# Redesigning a minibinder for a Parabacteroides DUF1835 protein

The target is a DUF1835 domain-containing protein from Parabacteroides, possibly one domain of the full protein, and the starting design is a 64-residue minibinder.

Target sequence: MDKTLHIASEPSGIGTIKLFFKRSGINDKVLVFENTLKHASLSPIKDLNNEGLKKRSQSLEKLIGKHHFPDSHLITLQDFIKYDFDKYDNIVVWHGNDVDGRLFFYMACSLIKGQLYEADTTEIKVLFPHLEQNPFILPLACCSIDNIAVLYDKIKHISDDQKKEYALLWEKWSQSDAPIRIINKENAIQEVEEDYFDESILSNCTNEFRNVARVIGETLYDSNFLIGDSFLHIRVIDLIARKKLSAQENEKFTQEIATSNLSDKNKIVINGVNVTELRFFSIKKL

Starting design: MIVRILNEQLGNMEDEEQKEEIMEKIEEIKKEAEEKGADAAILLLTEKDGKYTLDIEELFEPRQ

The predicted pose of the binder on its target:
């Protein structure tokens, strides 16, 4: 019996793969090992023990906030390290060429023994002839079901020599303790400081209140989706605390805000405004 | 066409049927946005009493 396992690090990407498999009658196992490797210290996870994973969680909580569930990333990383891949004849790693996609793929090549295959989003660049990105970056989470169908037909084997090369790249990058990693104009992973996107956030603000979700969405779009919205959320809160931005409650969500104020032990309130969730508030430049 | 989900909580969902409904809605939104000529959509995923909803925050037209 030829058993195939499909893995990725992005819940929405795996969700699209599952939907494609259901519609196509493909019964292969699909698993997600969610982790955001573009954020926070990676060096604690190279030893793959409980103390290292605890330090990783603490580093991540500082940058994306407790409300964005950093503990789930710790649990899924432990699950990945301990997973019995030997149950499967074929393992397919689905990944983009964004930071998370590259680093998850390198880690998989380092940790998984046996034959590996990859579904690499760069193989479907031809489907995006009008996308003006340099370099071309396509996270798995951004693929439609039609994109997944084409990518499925382009699954390719990873040679032992390539797998070894990718494992060395994991060894290199697993030592990174920068707050964030981006893809630079030379198509390489680059470490940057935690305030790297602050000016981009401010450039999408005006002297009138705008929904923070829209400002963050515009900042993500401007960055070619190289950064996480949870990280930008914390940067916005810091900018409000430093009096670069002002916050105002969104009247549309008054009931949800009241519930958060009464019962959310991890709520974030600044200057009398609940900023715990993106739907709760709007921001403007001061 | 690129779709980004804000307030990502899909990894925390235990209800596989609801997760599948959300993924189907995402695909419907992608098709509509492509027909309108958008090159990106920002969606907001929200939760209330174990039920998840998905709203379009913004559609982006292609940059020049």
């Amino acid at each position: 019996m030829d058993k195939t396992l499909h893995i990725a690090s992005e819940p929405s990407g795996i969700g699209t793969i599952k939907l494609f498999f259901k519609r196509s009658g493909i019964n292969d196992k699909v698993l997600v090992f969610e982790n955001t490797l573009k954020h926070a210290s990676l060096s604690p996870i190279k030893d793959l023990n409980n103390e290292g994973l605890k330090k990783r969680s603490q580093s991540l909580e500082k940058l994306i906030g407790k409300h964005h569930f950093p503990d789930s990333h710790l649990i899924t990383l432990q699950d990945f390290i301990k997973y019995d891949f030997d149950k499967y004849d074929n393992i397919v790693v689905w990944h983009g060429n964004d930071v998370d996609g590259r680093l998850f793929f390198y880690m998989a090549c380092s940790l998984i023994k046996g034959q590996l295959y990859e579904a690499d989003t760069t193989e479907i660049k031809v489907l995006f002839p009008h996308l003006e990105q340099n370099p071309f970056i396509l996270p798995l989470a951004c693929c439609s079901i039609d994109n997944i169908a084409v990518l499925y037909d382009k699954i390719k084997h990873i040679s032992d020599d390539q797998k070894k090369e990718y494992a060395l790249l994991w060894e290199k990058w697993s030592q990174s303790d920068a707050p964030i990693r981006i893809i630079n104009k030379e198509n390489a992973i680059q470490e940057v400081e935690e305030d790297y996107f602050d000016e981009s956030i401010l450039s999408n603000c005006t002297n009138e209140f705008r929904n923070v979700a829209r400002v963050i969405g515009e900042t993500l779009y401007d960055s070619n989706f190289l950064i996480g919205d949870s990280f930008l959320h914390i940067r916005v809160i810091d900018l409000i605390a430093r009096k670069k931005l002002s916050a105002q409650e969104n009247e549309k969500f008054t009931q949800e805000i009241a519930t958060s104020n009464l019962s959310d032990k991890n709520k974030i309130v600044i200057n009398g405004v609940n900023v715990t969730e993106l739907r709760f508030f709007s921001i403007k430049k001061l | 066409m690129i779709v980004r989900i804000l307030n990502e909580q899909l990894g925390n969902m235990e209800d596989e049927e609801q997760k599948e409904e959300i993924m189907e809605k995402i695909e419907e939104i992608k098709k509509e946005a492509e027909e309108k000529g958008a090159d990106a959509a920002i969606l907001l995923l929200t939760e209330k009493d174990g039920k998840y909803t998905l709203d379009i925050e913004e559609l982006f037209e292609p940059r020049q």

The binder has three strands and two helices. On its strands, Ile2, Ala40 and Ile42 gather around target Phe225, while Asp39 and Phe60 meet target Tyr221. Its second helix lays Met23 against target Ser12, Gly15 and Thr16, and pairs Glu20 with target Lys22. Every structure and every effect on binding described here is computed, not measured. Each mutant is made from, and compared with, the best design so far, called the working design.

1. Valine in place of Met1 would, on this prediction, make binding no different. Either residue at the binder's amino terminus only grazes target Phe128 and Cys142, so there is probably little to gain or lose. Met1 stays.

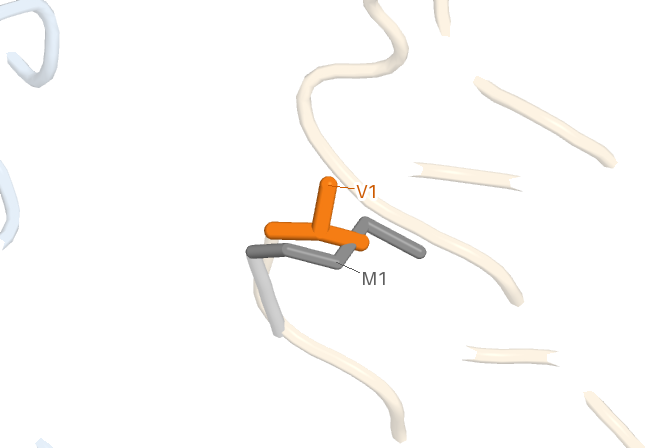
Valine in place of Met1, with the old side chain gray and the new one orange; target residues, blue in close-ups, are too distant to appear here. Only one of the repeated predictions is pictured each time, with dashes for its possible hydrogen bonds; the text goes by what most predictions agree on, which may be fewer bonds.

2. The next mutant has aspartate in place of Glu24 and methionine in place of Arg63, and is predicted to bind more weakly than the working design. In the second helix, position 24 trades packing against target Leu19 for a salt bridge to target Arg23. In the tail, Arg63 rests on target Tyr221 and hydrogen-bonds to its backbone, whereas methionine finds no lasting contact. Releasing the tail may be the cost, but the two effects cannot be separated. Neither replacement is kept.

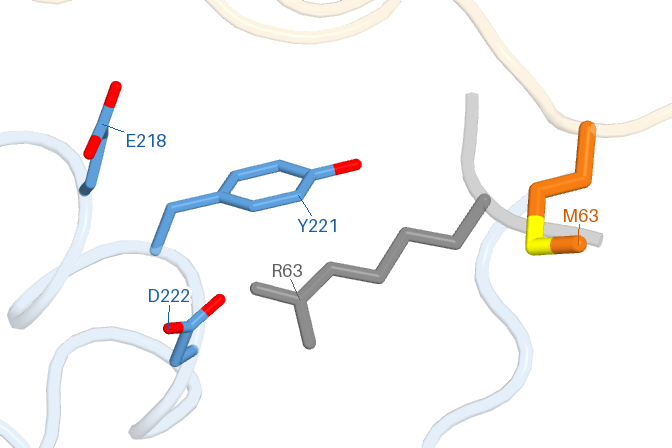
Methionine in place of Arg63, with target Glu218, Tyr221 and Asp222.

3. With histidine in place of Glu8 and tyrosine in place of Thr46, modelled binding is on par with the working design. His8, in the first helix, removes a negative charge near target Glu34 but makes no stable contact itself. Tyr46, on the second strand, keeps threonine's contact with target Arg279 and also reaches target Phe253. Less repulsion and more packing bring no evident net benefit, and both replacements are dropped.

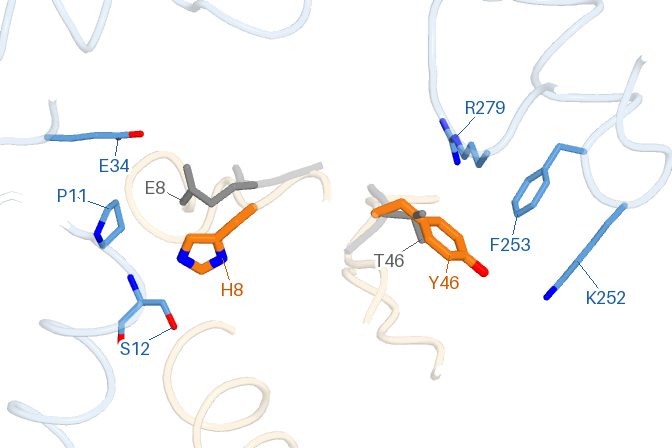
Histidine in place of Glu8 and tyrosine in place of Thr46, with target residues including Glu34, Phe253 and Arg279.

4. Lysine in place of Ile26 improves predicted affinity. Isoleucine at this second-helix position has no persistent partner on the target. Lysine, longer and tipped with an amino group, hydrogen-bonds to target Ser12 and the backbone of target Ala141. Reaching these polar groups plausibly explains the gain, even though binder Lys30 loses its bond to the backbone of target Cys143. Lys26 enters the working design.

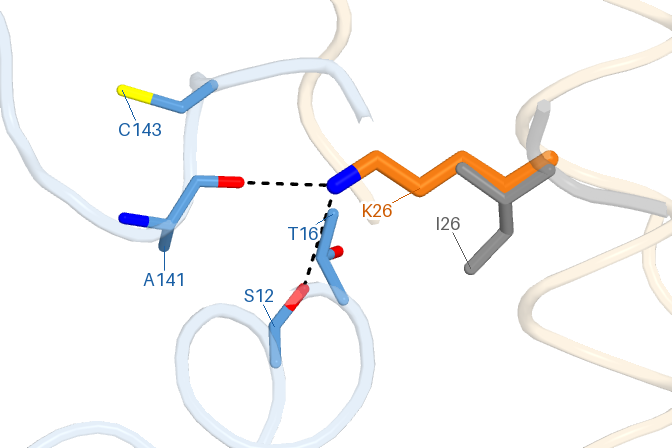
Lysine in place of Ile26, with target Ser12, Thr16, Ala141 and Cys143.

5. For leucine in place of Ile2 and valine in place of Ile42, the predicted effect is neutral. On the first strand, Leu2 still lies against target Leu131, Cys142 and Phe225, exchanging target Leu138 for target Phe128. On the second, Val42 keeps the contacts with target Gly217 and Phe225. This hydrophobic patch appears to tolerate small changes of shape. Both isoleucines stay.

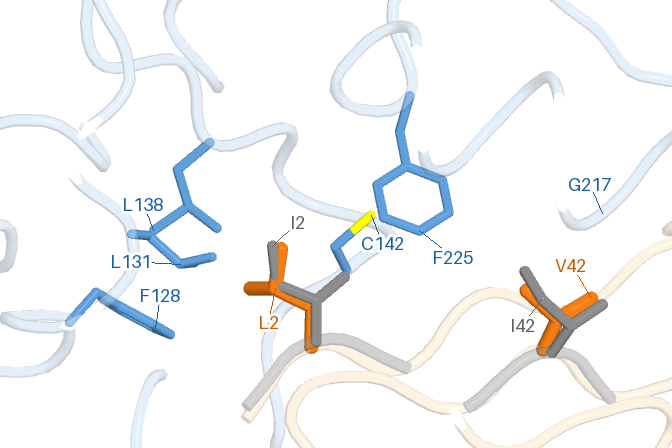
Leucine in place of Ile2 and valine in place of Ile42, with target Phe128, Leu131, Leu138, Cys142, Gly217 and Phe225.

6. With phenylalanine in place of Met13, the computed outlook for binding is favorable. Neither side chain at this loop position steadily touches the target, so direct contacts do not explain the result. Elsewhere, binder Asn12 gains a hydrogen bond to target Glu34 and binder Asp39 settles against target Tyr221, while binder Leu10 and Lys26 lose contacts with target Ser12. The ring may act indirectly, by adjusting how the binder sits. Phe13 is kept.

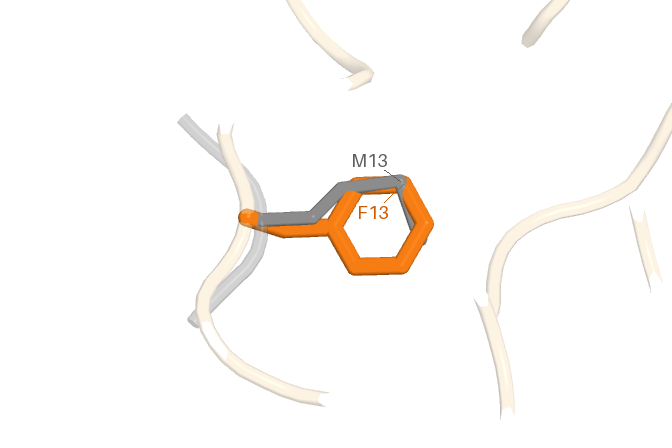
Phenylalanine in place of Met13, with no target residue near enough to be drawn.

7. Tyrosine in place of Arg4, together with asparagine in place of Glu58, is predicted to strengthen binding. On the first strand, Tyr4 gives up arginine's salt bridge to target Asp229 but hydrogen-bonds to that residue's side chain and backbone, and still lies against target Leu220 and Phe225. On the third strand, Asn58 exchanges a salt bridge with target Arg214 for a bond to its backbone, and removes a negative charge beside target Glu218. A ring suited to a partly hydrophobic site, relief of repulsion, or both could be responsible. Both replacements are carried forward.

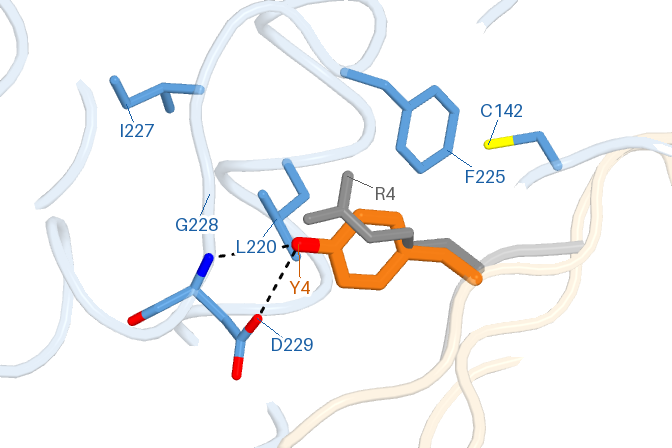
Tyrosine in place of Arg4, with target residues including Cys142, Leu220, Phe225 and Asp229.

8. A mutant with phenylalanine in place of Lys48 is expected to bind about as strongly as the working design. This second-strand position loses a salt bridge to target Glu256, and the ring lies against target Gln255 and Glu256 instead. The two kinds of contact seem to be of similar worth here. Lys48 remains.

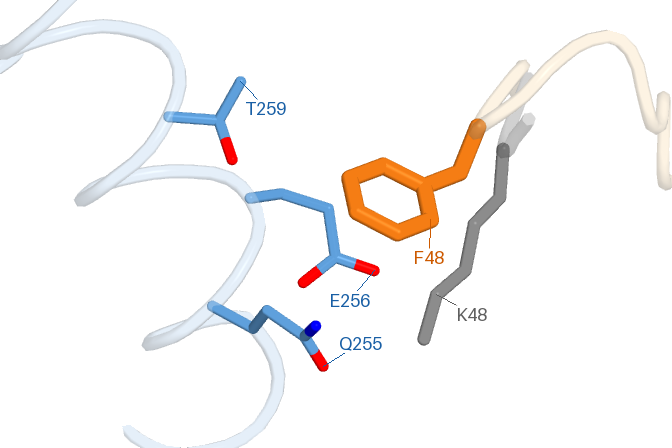
Phenylalanine in place of Lys48, with target Gln255, Glu256 and Thr259.

9. With leucine in place of Gly11 and valine in place of Glu57, modelled binding is better than that of the working design. Leu11 covers target Pro11 and Ser12, where glycine makes no regular contact, and may also steady the first helix. Val57 retains packing against target Ala213 and Arg214 but forfeits glutamate's salt bridge and hydrogen bonds to that arginine. Valine generally favors strands, which may compensate on the third strand. Neither replacement is tested alone, and both join the working design.

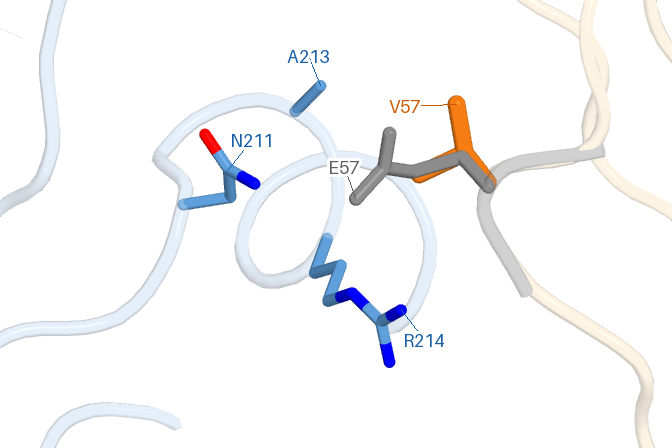
Valine in place of Glu57, with target Asn211, Ala213 and Arg214.

10. Tyrosine in place of Asn12, combined with tyrosine in place of Phe60, weakens predicted affinity. In the first helix, Tyr12 loses asparagine's hydrogen bond to target Glu34 and spreads over target Val32, Glu34, Ser72 and Thr76. On the third strand, Tyr60 adds a bond to the backbone of target Glu218, but both it and binder Asn58 lose touch with target Gly217. Either larger side chain might disturb the fit despite its new contacts. Both are discarded.

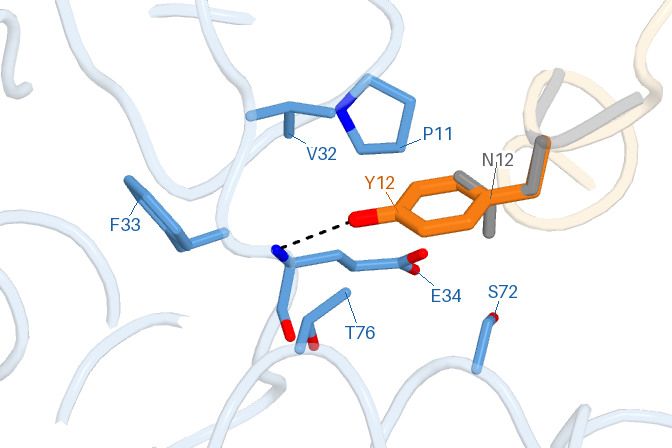
Tyrosine in place of Asn12, with target residues including Val32, Glu34, Ser72 and Thr76.

11. For arginine in place of Lys30 and phenylalanine in place of Lys48, computed engagement of the target is comparable to the working design's. Arg30, in the second helix, stays against target Ser144 and adds a salt bridge to target Asp146. Phe48 touches target Thr259 as well as target Glu256. Surface salt bridges often yield little because water competes for the charges, which may apply here. Both lysines stay.

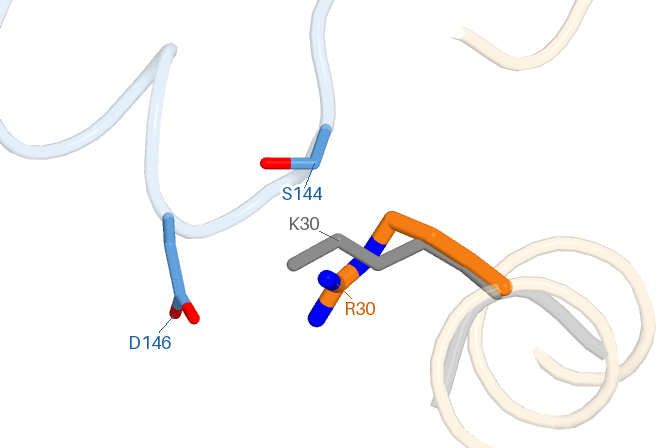
Arginine in place of Lys30, with target Ser144 and Asp146.

12. With valine in place of Met23 and threonine in place of Phe60, the predicted outlook for binding is unfavorable. Val23 keeps target Gly15 and Thr16 as neighbors and gains target Leu19, but no longer reaches target Ser12. Thr60 touches only target Tyr221, whereas phenylalanine also covers target Gly217 and Glu218. Lost coverage is a likely cause, and valine suits a helix less well than methionine, but neither replacement can be singled out. Neither is kept.

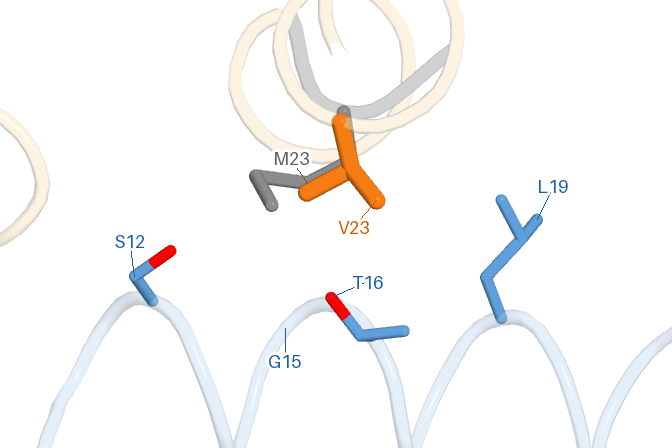
Valine in place of Met23, with target Ser12, Gly15, Thr16 and Leu19.

13. Glutamate in place of Lys19, with phenylalanine in place of Lys48, would leave predicted binding about the same. The charge reversal in the second helix turns a like-charge approach to target Lys18 into a salt bridge. Binder Glu16, however, loses its own bridge to that lysine, so one pairing may simply substitute for another. Phe48 again meets target Glu256 and Thr259. The working design is unchanged.

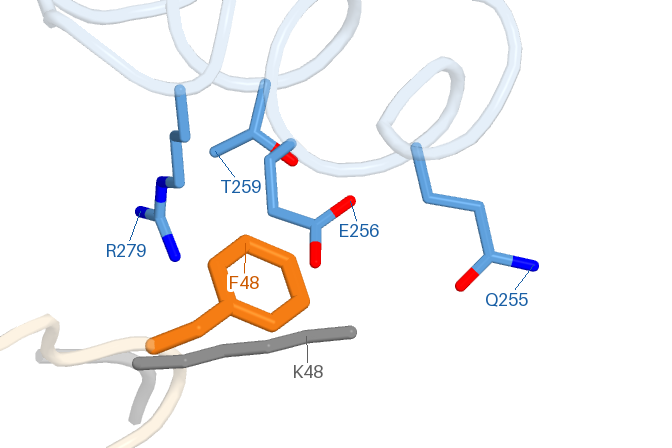
Phenylalanine in place of Lys48, with target Gln255, Glu256, Thr259 and Arg279.

14. A mutant with glutamine in place of Ile2 is computed to bind about as well as the working design. Though polar, glutamine touches the same target residues: Phe128, Leu131, Leu138, Cys142 and Phe225. Filling this space may matter more than strict hydrophobicity. Binder Asn12 and Glu61 lose their hydrogen bonds to target Glu34 and Tyr221, respectively, without evident penalty. Ile2 stays.

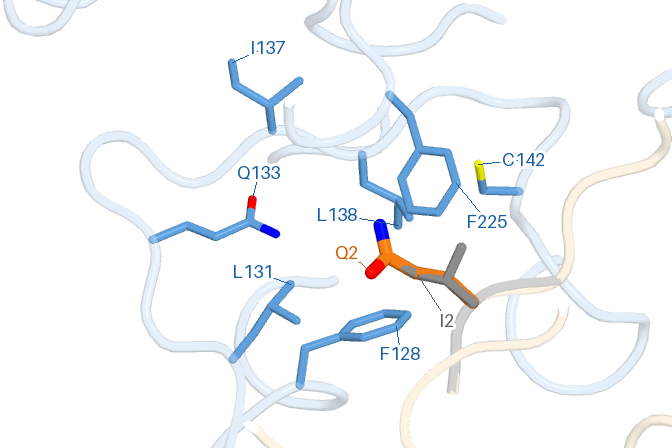
Glutamine in place of Ile2, with target residues including Phe128, Leu131, Leu138, Cys142 and Phe225.

The best design overall is mutant 9, which differs from the start by Tyr4, Leu11, Phe13, Lys26, Val57 and Asn58. It is predicted to bind far better than the starting design, and its interface is modelled with confidence.

Final design: MIVYILNEQLLNFEDEEQKEEIMEKKEEIKKEAEEKGADAAILLLTEKDGKYTLDIVNLFEPRQ

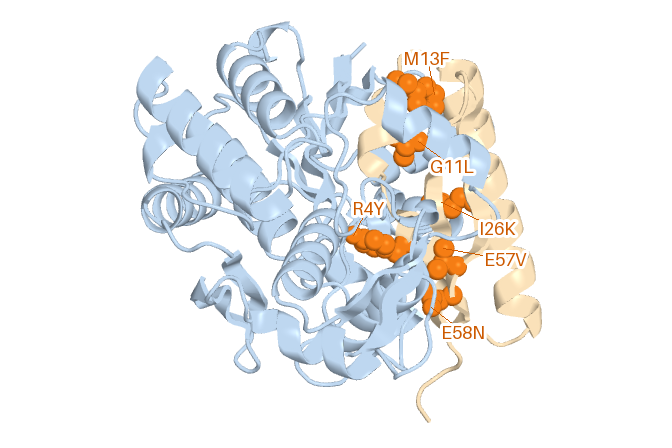
The final complex, with the target pale blue, the binder pale orange and the side chains that differ from the start as orange spheres.

For this target, the predictions favor a binder whose strands cover target Gly217, Tyr221 and Phe225 with largely nonpolar side chains. Binder Phe60 and Ile42 do this, alongside position 2, which accepts isoleucine, leucine or glutamine. Tyrosine at 4, bonding to target Asp229, is favored together with neutral asparagine at 58, near target Glu218. Leucine at 11, over target Pro11, is favored together with valine at 57. Two binder choices have support on their own: lysine at 26, whose hydrogen bonds shift among target Ser12, Thr16, Ala141 and Cys143, and phenylalanine at 13, whose effect appears indirect.

The predictions argue against shrinking binder Met23 and Phe60 together, placing tyrosines at both 12 and 60, or giving up Arg63 while shortening Glu24. Mutants with new salt bridges from binder positions 19 or 30, or aromatic rings at 46 or 48, show no predicted gain, so an added contact alone is not a reason to keep a replacement.